# Reading a Cas2 surface: two helices against strands and a charged loop

What does a binder meet on this face of Cas2? The standout feature is an exposed phenylalanine, in a loop crowded with arginine and lysine. Beside it run strands lined with greasy and polar side chains, and further along sits a cluster of acids. The target is the CRISPR-associated endoribonuclease Cas2 from Candidatus Lokiarchaeota archaeon.

Target sequence: MFIITYDISNEKRLKNIAKICESYLIRVQKSVFEGDLTKSQLHILQEKLTKTMDKEEDSIIIYFVARASFKRKKAYGKNVEDPYLII

The binder is a 73-residue minibinder whose helices 1 and 2 lie against that face.

Starting design: MIEEYKEILELINEMMEAVLKFHDVAMRVAYEQGESREVKIAIMEFAAESLVPLYDLGSEVQEALEEEEEKEN

Predicted structure:
């Protein structure tokens, strides 16, 4: 499982980065995503993020979690996108 | 032990939610105060790094709970 957090300084890039992350992962906070990725999905995701970000203004951090059989419970607000998982 | 493990998992989940809220609030405050990019990265790293051991511990407790449930079945 992977955790991605980002700080994007431009609204257009922010929208595009969020859309890219939503294609592969589940949003758990405003700028925090998590989920499982295959090796090829991770590679494609990294390429798309790198192409879209401004490396001088933006920051994207990806963490790997080896043991993630536990599913966190999610608190859902009216603006939480696509919350399929309620535990 | 089943109920105790479930209670621990619930507490771990609450801690994870608190870390995520910390990230959201801390990033907003950093932006409003004009903090450096390095400060914002530190907040992002701390939040993600705090979630990792919570997932690891939660996975261990979940596995223990499943073992206890198998003994009941």
């Amino acid at each position: 499982m992977f955790i991605i957090t980002y700080d994007i300084s431009n609204e257009k890039r922010l929208k595009n980065i969020a859309k890219i992350c939503e294609s592969y992962l589940i949003r758990v906070q405003k700028s925090v995503f998590e989920g499982d990725l295959t090796k090829s999905q991770l590679h494609i995701l990294q390429e798309k993020l790198t192409k879209t970000m401004d490396k001088e203004e933006d920051s994207i951090i990806i963490y790997f979690v080896a043991r993630a059989s536990f599913k966190r419970k999610k608190a859902y607000g009216k603006n939480v996108e696509d919350p399929y998982l309620i535990i | 032990m089943i109920e105790e493990y479930k209670e621990i998992l619930e507490l771990i989940n609450e801690m994870m939610e608190a870390v995520l809220k910390f990230h959201d609030v801390a990033m907003r405050v950093a932006y409003e105060q004009g903090e450096s990019r390095e400060v914002k990265i530190a907040i992002m790293e701390f939040a993600a790094e705090s979630l990792v051991p919570l997932y690891d511990l939660g996975s261990e407790v979940q596995e223990a709970l499943e073992e206890e449930e198998e003994k009941e079945n």

How does the start sit? The phenylalanine is F70, and binder L9, I12 and M16 on helix 1 pack against it. On helix 2, binder E60 and E63 pair with the target's R67, M44 covers the strands, and R37 reaches the K55 to S59 loop. Every swap below is in the binder, and each candidate is compared with the reference, the best design so far. Structures and effects alike are computed predictions judged at the interface, not measurements.

## Helix 2 against the strands and R67

What happens when K40V, I41V and E63Q are made together on helix 2? The predicted effect is negative, and the reference stays. In the reference, K40 only grazes the target's D7, I41 packs on S59, and E63 forms a salt bridge with R67. The candidate has no reliable predicted pose, so its new contacts cannot be read. Losing the charge that pairs with R67 may contribute, but the three swaps are not separated.

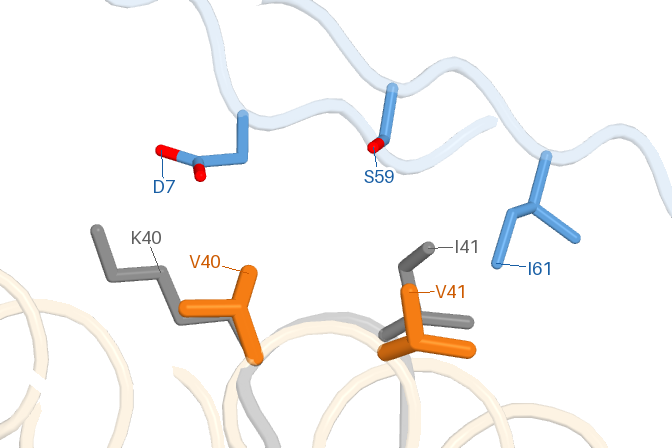
K40V and I41V, with the variant laid onto the earlier design's pose: old side chains gray, new ones orange, and target residues D7, S59 and I61 blue. These views use one predicted model apiece and draw its polar contacts as dashes; a bond that most other predictions lack is treated as absent in the text.

What does D56E do, lengthening an acid on helix 2? It is expected to enhance affinity, and E56 joins the reference. D56 lightly touches the target's V65 and R67; E56 does the same and also reaches A66. Nearby, binder S59 now packs on S69 and E63 hydrogen-bonds to it. The likely benefit is extra reach with the charge unchanged.

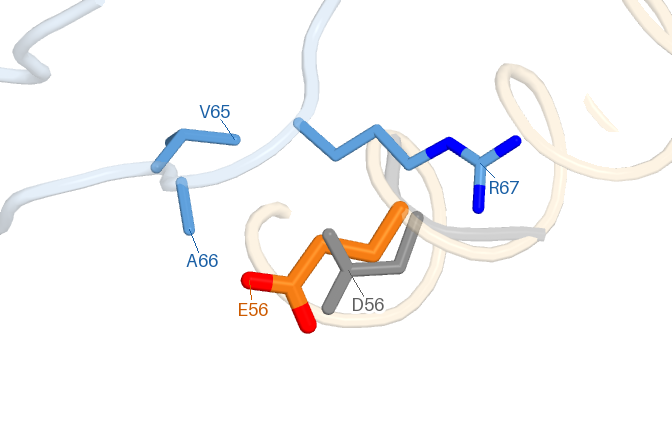
D56E, with target residues V65, A66 and R67 drawn.

And E45Q, S59V and E63L together, all on helix 2? Predicted affinity decreases sharply, so none is kept. E45 packs on the target's I61, S59 hydrogen-bonds along the R67 to F70 loop, and E63 holds R67 and S69. No trustworthy pose emerges for the candidate. Valine and leucine cannot replace those polar side-chain contacts, a plausible reason for the drop, though the swaps arrive as a group.

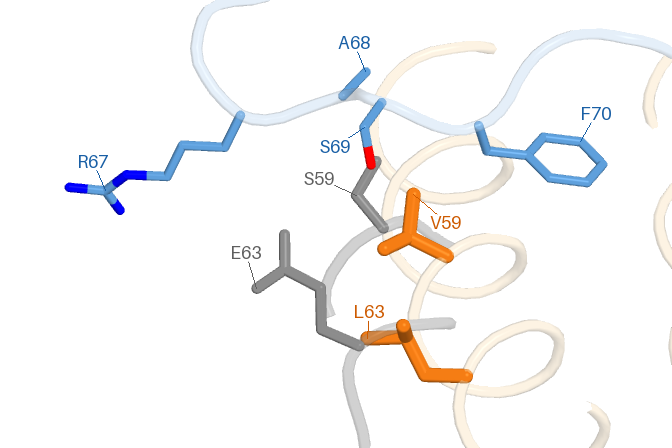
S59V and E63L, with target residues R67, A68, S69 and F70 drawn.

## Both helices around R72, E34 and Y63

How does the interface respond to E17D on helix 1 with A48G and E60L on helix 2? Predicted affinity increases, and all three swaps carry forward. D17 keeps the salt bridge with the target's R72. G48 touches Y63 less than A48 did, and E49 loses its hydrogen bond there. L60 still packs on R67 but gives up its salt bridge, while E56 gains a hydrogen bond to the backbone of A66. These mixed contacts do not show which swap helps.

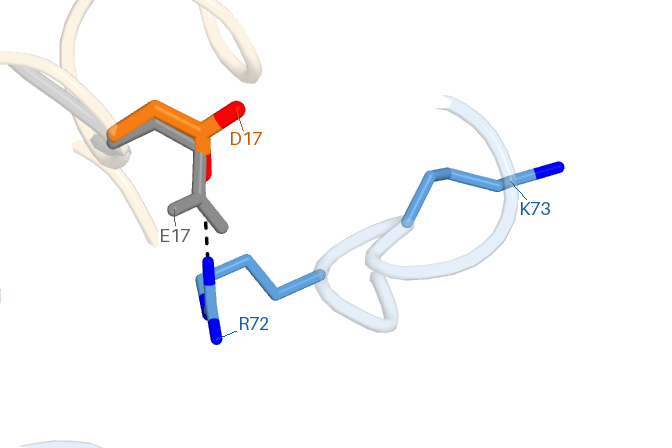
E17D, with target residues R72 and K73 drawn.

What if Y31V on helix 1 is joined by Y55K and E63Y on helix 2? The candidate is expected to reduce affinity greatly, and the reference stands. Y31 hydrogen-bonds to the target's D7; Y55 packs across M1, I3, E34, V65 and R72 and hydrogen-bonds to E34; E63 holds R67 and S69. The new pose is too uncertain to interpret. Valine cannot hydrogen-bond to D7 through its side chain, which may be part of the cost.

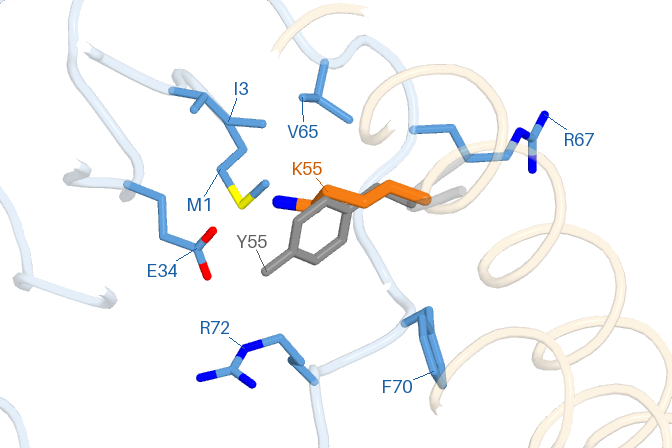
Y55K, with the variant laid onto the earlier design's pose and target residues M1, I3, E34, V65, R67, F70 and R72 drawn.

Can M16Y, a single swap on helix 1, suit the ground between F70 and R72? The predicted effect is strongly negative here, and M16 remains. M16 packs on both of those target residues. With Y16 the predicted placement is not dependable, so the contacts offer no firm explanation; the added bulk may fit poorly in this version of the binder.

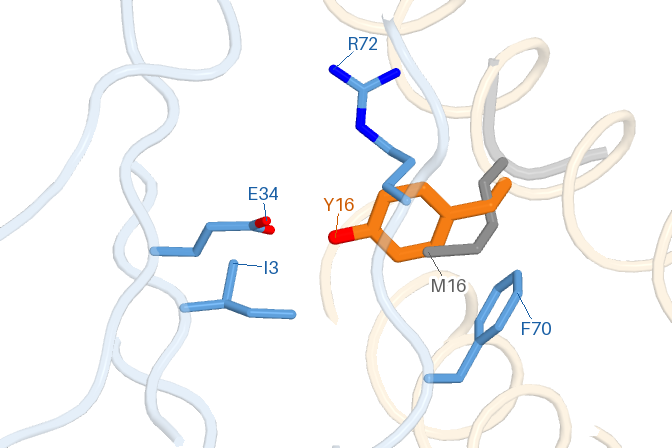
M16Y, with the variant laid onto the earlier design's pose and target residues I3, E34, F70 and R72 drawn.

What follows from I41D, E49S and E56L, spread along helix 2? Predicted affinity falls steeply, and the reference is unchanged. I41 packs on the target's S59, E49 on Y63, and E56 hydrogen-bonds to the backbone of A66. The candidate's pose is unclear. Leucine at 56 cannot make that hydrogen bond, a possible factor among three.

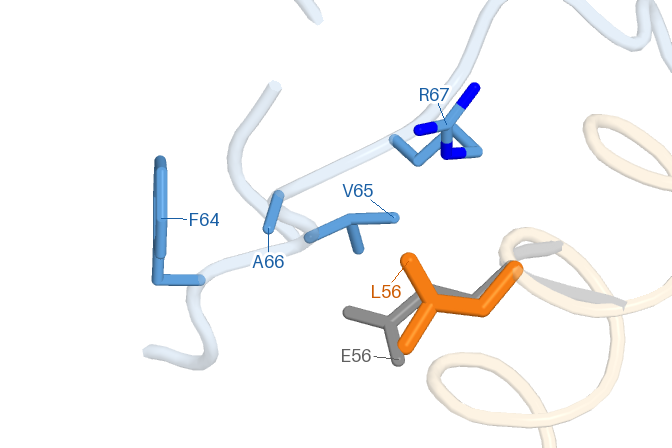
E56L, with the variant laid onto the earlier design's pose and target residues F64, V65, A66 and R67 drawn.

Does E10D on helix 1 matter? Hardly: predicted affinity stays about the same, and E10 is retained. Neither side chain makes a lasting contact with the target, and both carry the same charge, which fits the flat result.

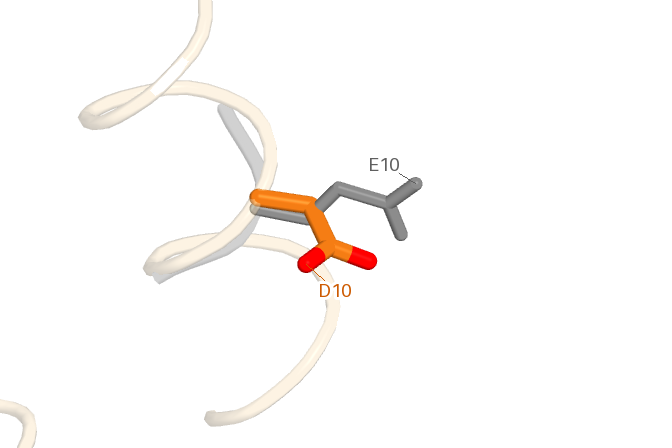
E10D, with no target residue close enough to be drawn.

What about I12W on helix 1, with R37H and G48Y on helix 2? This candidate is expected to reduce affinity by a wide margin, so its swaps are dropped. I12 packs on the target's F70, R37 hydrogen-bonds to S59 and to the backbone of E56 and D58, and G48 skims Y63. No confident replacement arrangement is predicted. Two bulky aromatics may be hard to accommodate, but the histidine could equally be at fault.

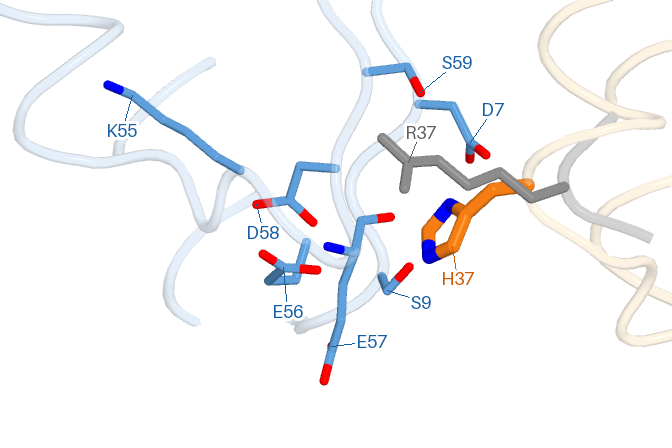
R37H, with the variant laid onto the earlier design's pose and target residues D7, S9, K55, E56, E57, D58 and S59 drawn.

## The acidic corner at D7 and the K55 loop

How do N13S and Y31R on helix 1 fare alongside K40R on helix 2? The predicted effect is positive, and all three enter the reference. S13 gives up a hydrogen bond to the backbone of the target's K73 and merely brushes F70. R31 replaces a tyrosine hydrogen bond to D7 with a salt bridge, and R40 adds another. Positive charge suits acidic D7, a likely source of the gain, though the swaps are not tested apart.

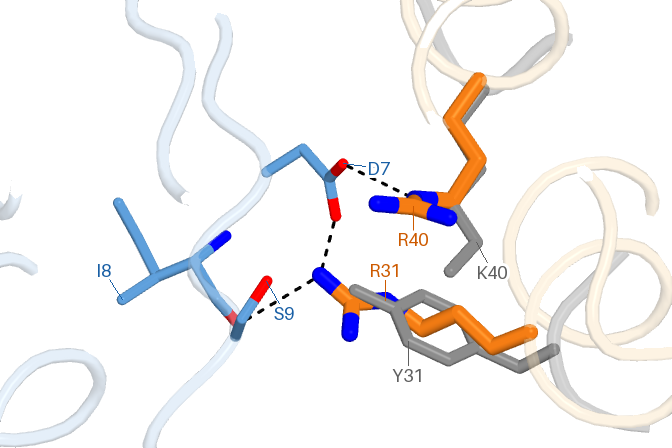
Y31R and K40R, with target residues D7, I8 and S9 drawn.

What does R37S do by itself? Predicted affinity decreases, and R37 stays. The arginine hydrogen-bonds to the target's S59 and to the backbone of K55, E56 and D58; the serine keeps no steady contact. Its short, neutral side chain probably cannot reach what arginine reaches.

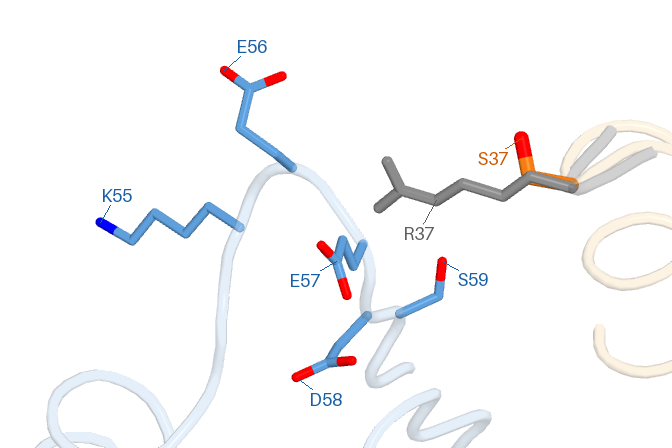
R37S, with target residues K55, E56, E57, D58 and S59 drawn.

## The loop from R67 to R72

Would S59D exploit the positive charge of R67? It is expected to reduce affinity, and S59 is kept. D59 does form a salt bridge with the target's R67 and still hydrogen-bonds to S69, but the backbone bonds to R67 and F70 go. Elsewhere, M16 no longer packs on F70 and E63 loses its hydrogen bond to S69. A second acid beside E63 may disturb a loop that E63 already serves.

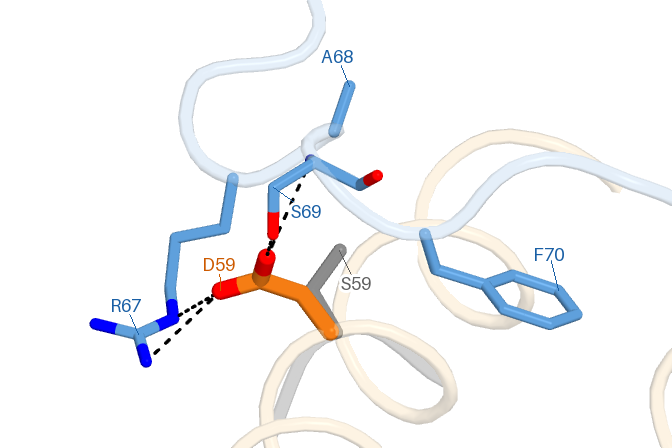
S59D, with target residues R67, A68, S69 and F70 drawn.

What does M16Y do now that the reference carries S13, R31 and R40? Predicted affinity increases greatly, and Y16 is carried forward. It trades M16's packing on F70 for a hydrogen bond to the target's E34, while still packing on R72. L51 now packs on I3, V52 on V65, and Y55 on A68, though Y55 leaves I3 and E34. Tyrosine's mix of aromatic and polar character plausibly suits this spot. The same swap did badly earlier, so its effect depends on the surrounding design; the contacts do not show which earlier change matters.

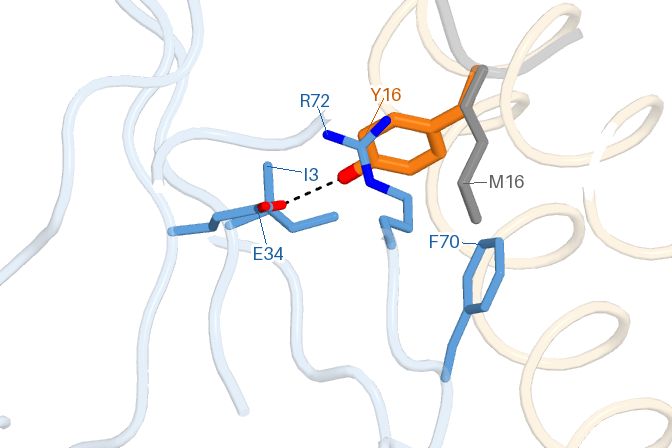
M16Y, with target residues I3, E34, F70 and R72 drawn.

Can G58W on helix 2 add an aromatic near F70? The predicted effect is strongly negative, and G58 remains. G58 only grazes the target's F70, and W58 finds no steady partner. L60 gains packing on F70, but L9 and I12 lose theirs, and Y16 no longer packs on R72. Tryptophan's bulk probably pushes the helices out of their fit.

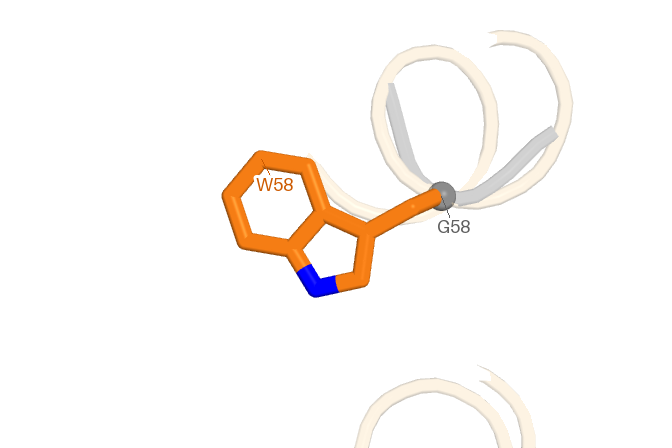
G58W, with the old binder laid onto the new pose and no target residue close enough to be drawn.

What if S13N and Y16M on helix 1 are combined with V39E on helix 2? Predicted affinity drops heavily, and the reference holds. N13 adds only a light touch on the target's K73, and position 39 has no lasting contact either way. M16 packs on F70 and R72 but loses the hydrogen bond to E34. Y55 recovers I3 and E34, while L51, V52 and Y55 lose their contacts with I3, V65 and A68. Methionine's inability to hydrogen-bond to E34 is a likely part of the loss.

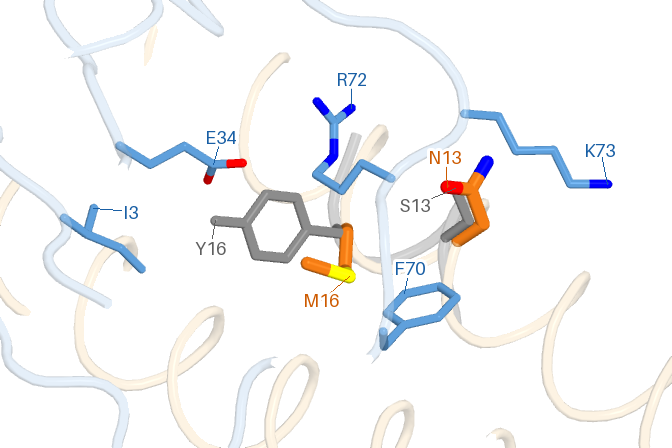
Y16M and S13N, with target residues I3, E34, F70, R72 and K73 drawn.

## From the K55 loop across to E34

Is R37K a fair exchange? Predicted affinity is essentially unchanged, and R37 stays. K37 keeps hydrogen bonds to the backbone of the target's K55 and E56 but loses those to D58 and S59. S59 of the binder also stops packing on A68, and binder R28 comes near the like-charged K30. Keeping a long, positive side chain probably preserves enough of the role.

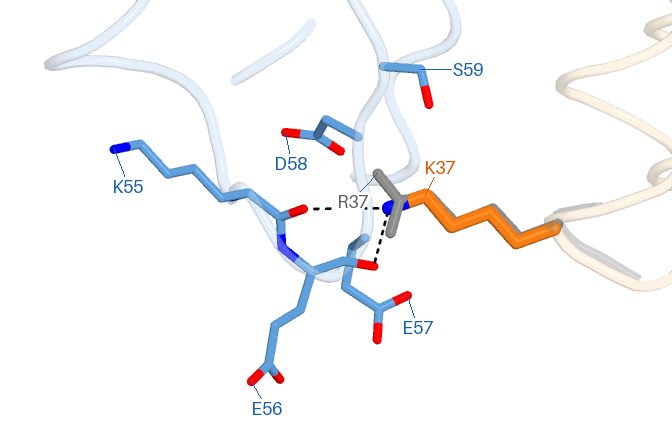
R37K, with target residues K55, E56, E57, D58 and S59 drawn.

What becomes of R37H, Y55S and S59E, all on helix 2? The trio is expected to reduce affinity severely, and none is adopted. H37 keeps only the hydrogen bond to the target's S59. S55 barely meets M1 and V65, where Y55 also packs on A68 and F70. E59 packs on R67 and hydrogen-bonds to S69, but loses other loop contacts. Contacts from I12, Y16 and D17 to F70 and R72 vanish too. Serine is too small to replace tyrosine's packing, one likely cause among several.

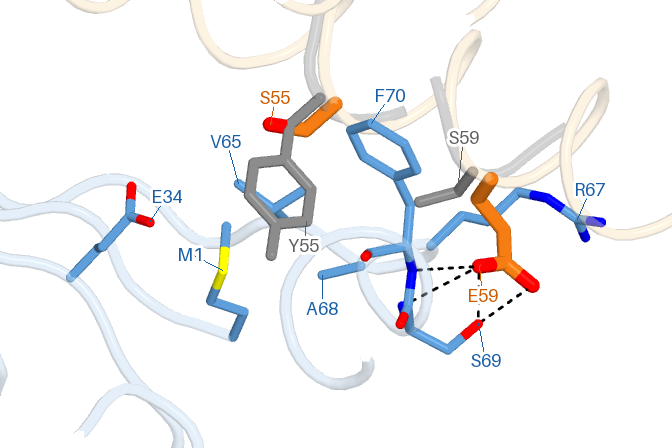
S59E and Y55S, with target residues M1, E34, V65, R67, A68, S69 and F70 drawn.

Does I41R change the middle of helix 2? Predicted affinity holds level, and I41 is retained. I41 lightly touches the target's S59; R41 packs on I61 instead, and E63 gains packing on S69. One modest contact seems to stand in for another.

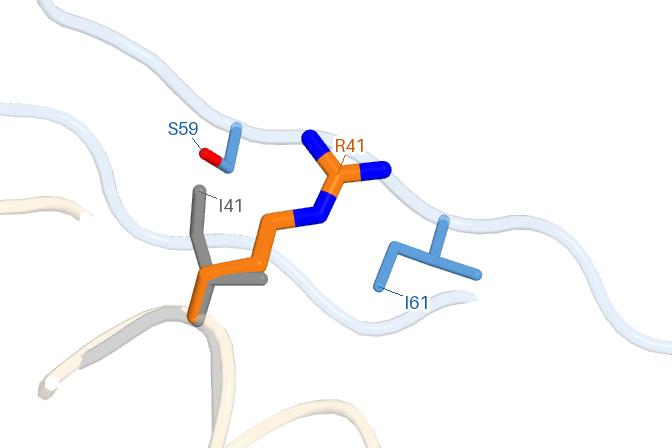
I41R, with target residues S59 and I61 drawn.

How do Y16L and R31Q on helix 1 combine with E63D on helix 2? Predicted affinity plunges, and the reference survives. L16 packs on the target's F70 but loses E34 and R72. Q31 hydrogen-bonds to D7 without a salt bridge, while D63 keeps its salt bridge with R67 and hydrogen bond to S69. Y55 regains I3 and E34 but loses A68 and F70. Neutral glutamine cannot pair its charge with D7, which may add to the loss.

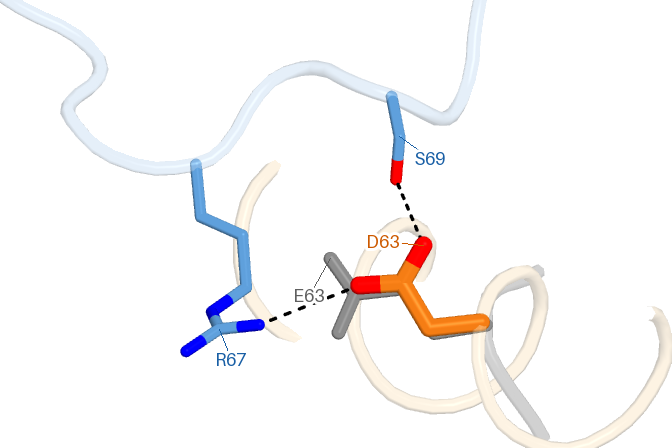
E63D, with target residues R67 and S69 drawn.

## The whole interface

Which design stands at the end? The reference formed when M16Y joins S13, R31 and R40 is the overall best, with predicted affinity far above the start. It also carries D17, G48, E56 and L60.

Final design: MIEEYKEILELISEMYDAVLKFHDVAMRVAREQGESREVRIAIMEFAGESLVPLYELGSLVQEALEEEEEKEN

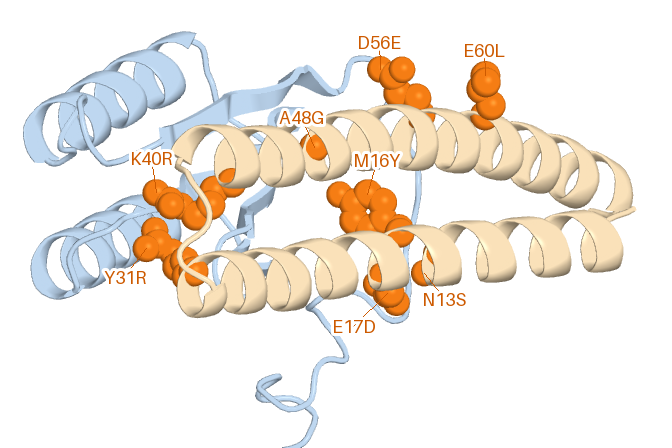
The whole final complex, target pale blue and binder pale orange, with side chains that differ from the start as orange spheres.

## What this target asks of a binder

Which positions carry the interface? The predictions favor greasy L9 and I12 against F70, an acid at 17 for R72, and tyrosine at 16 to join R72 and E34, provided the surrounding design accepts it. Around D7, arginines at 31 and 40 look favorable, though they were introduced together. At 37, a long positive side chain is favored: lysine roughly matches arginine, while serine does worse.

What does the loop want? The predictions favor small, polar S59, since aspartate alone lowers predicted affinity, and they favor glutamate over aspartate at 56. Keeping E63 for R67 and S69 and Y55 for its broad packing is sensible, but their replacements were tried only in groups. L60 shows that not every acid facing R67 is needed.

What is best avoided? Tryptophan at 58 is the clearest warning, and an extra acid at 59 is another. Positions 10 and 41 tolerate the single swaps tried there, so they offer room for change but little predicted gain.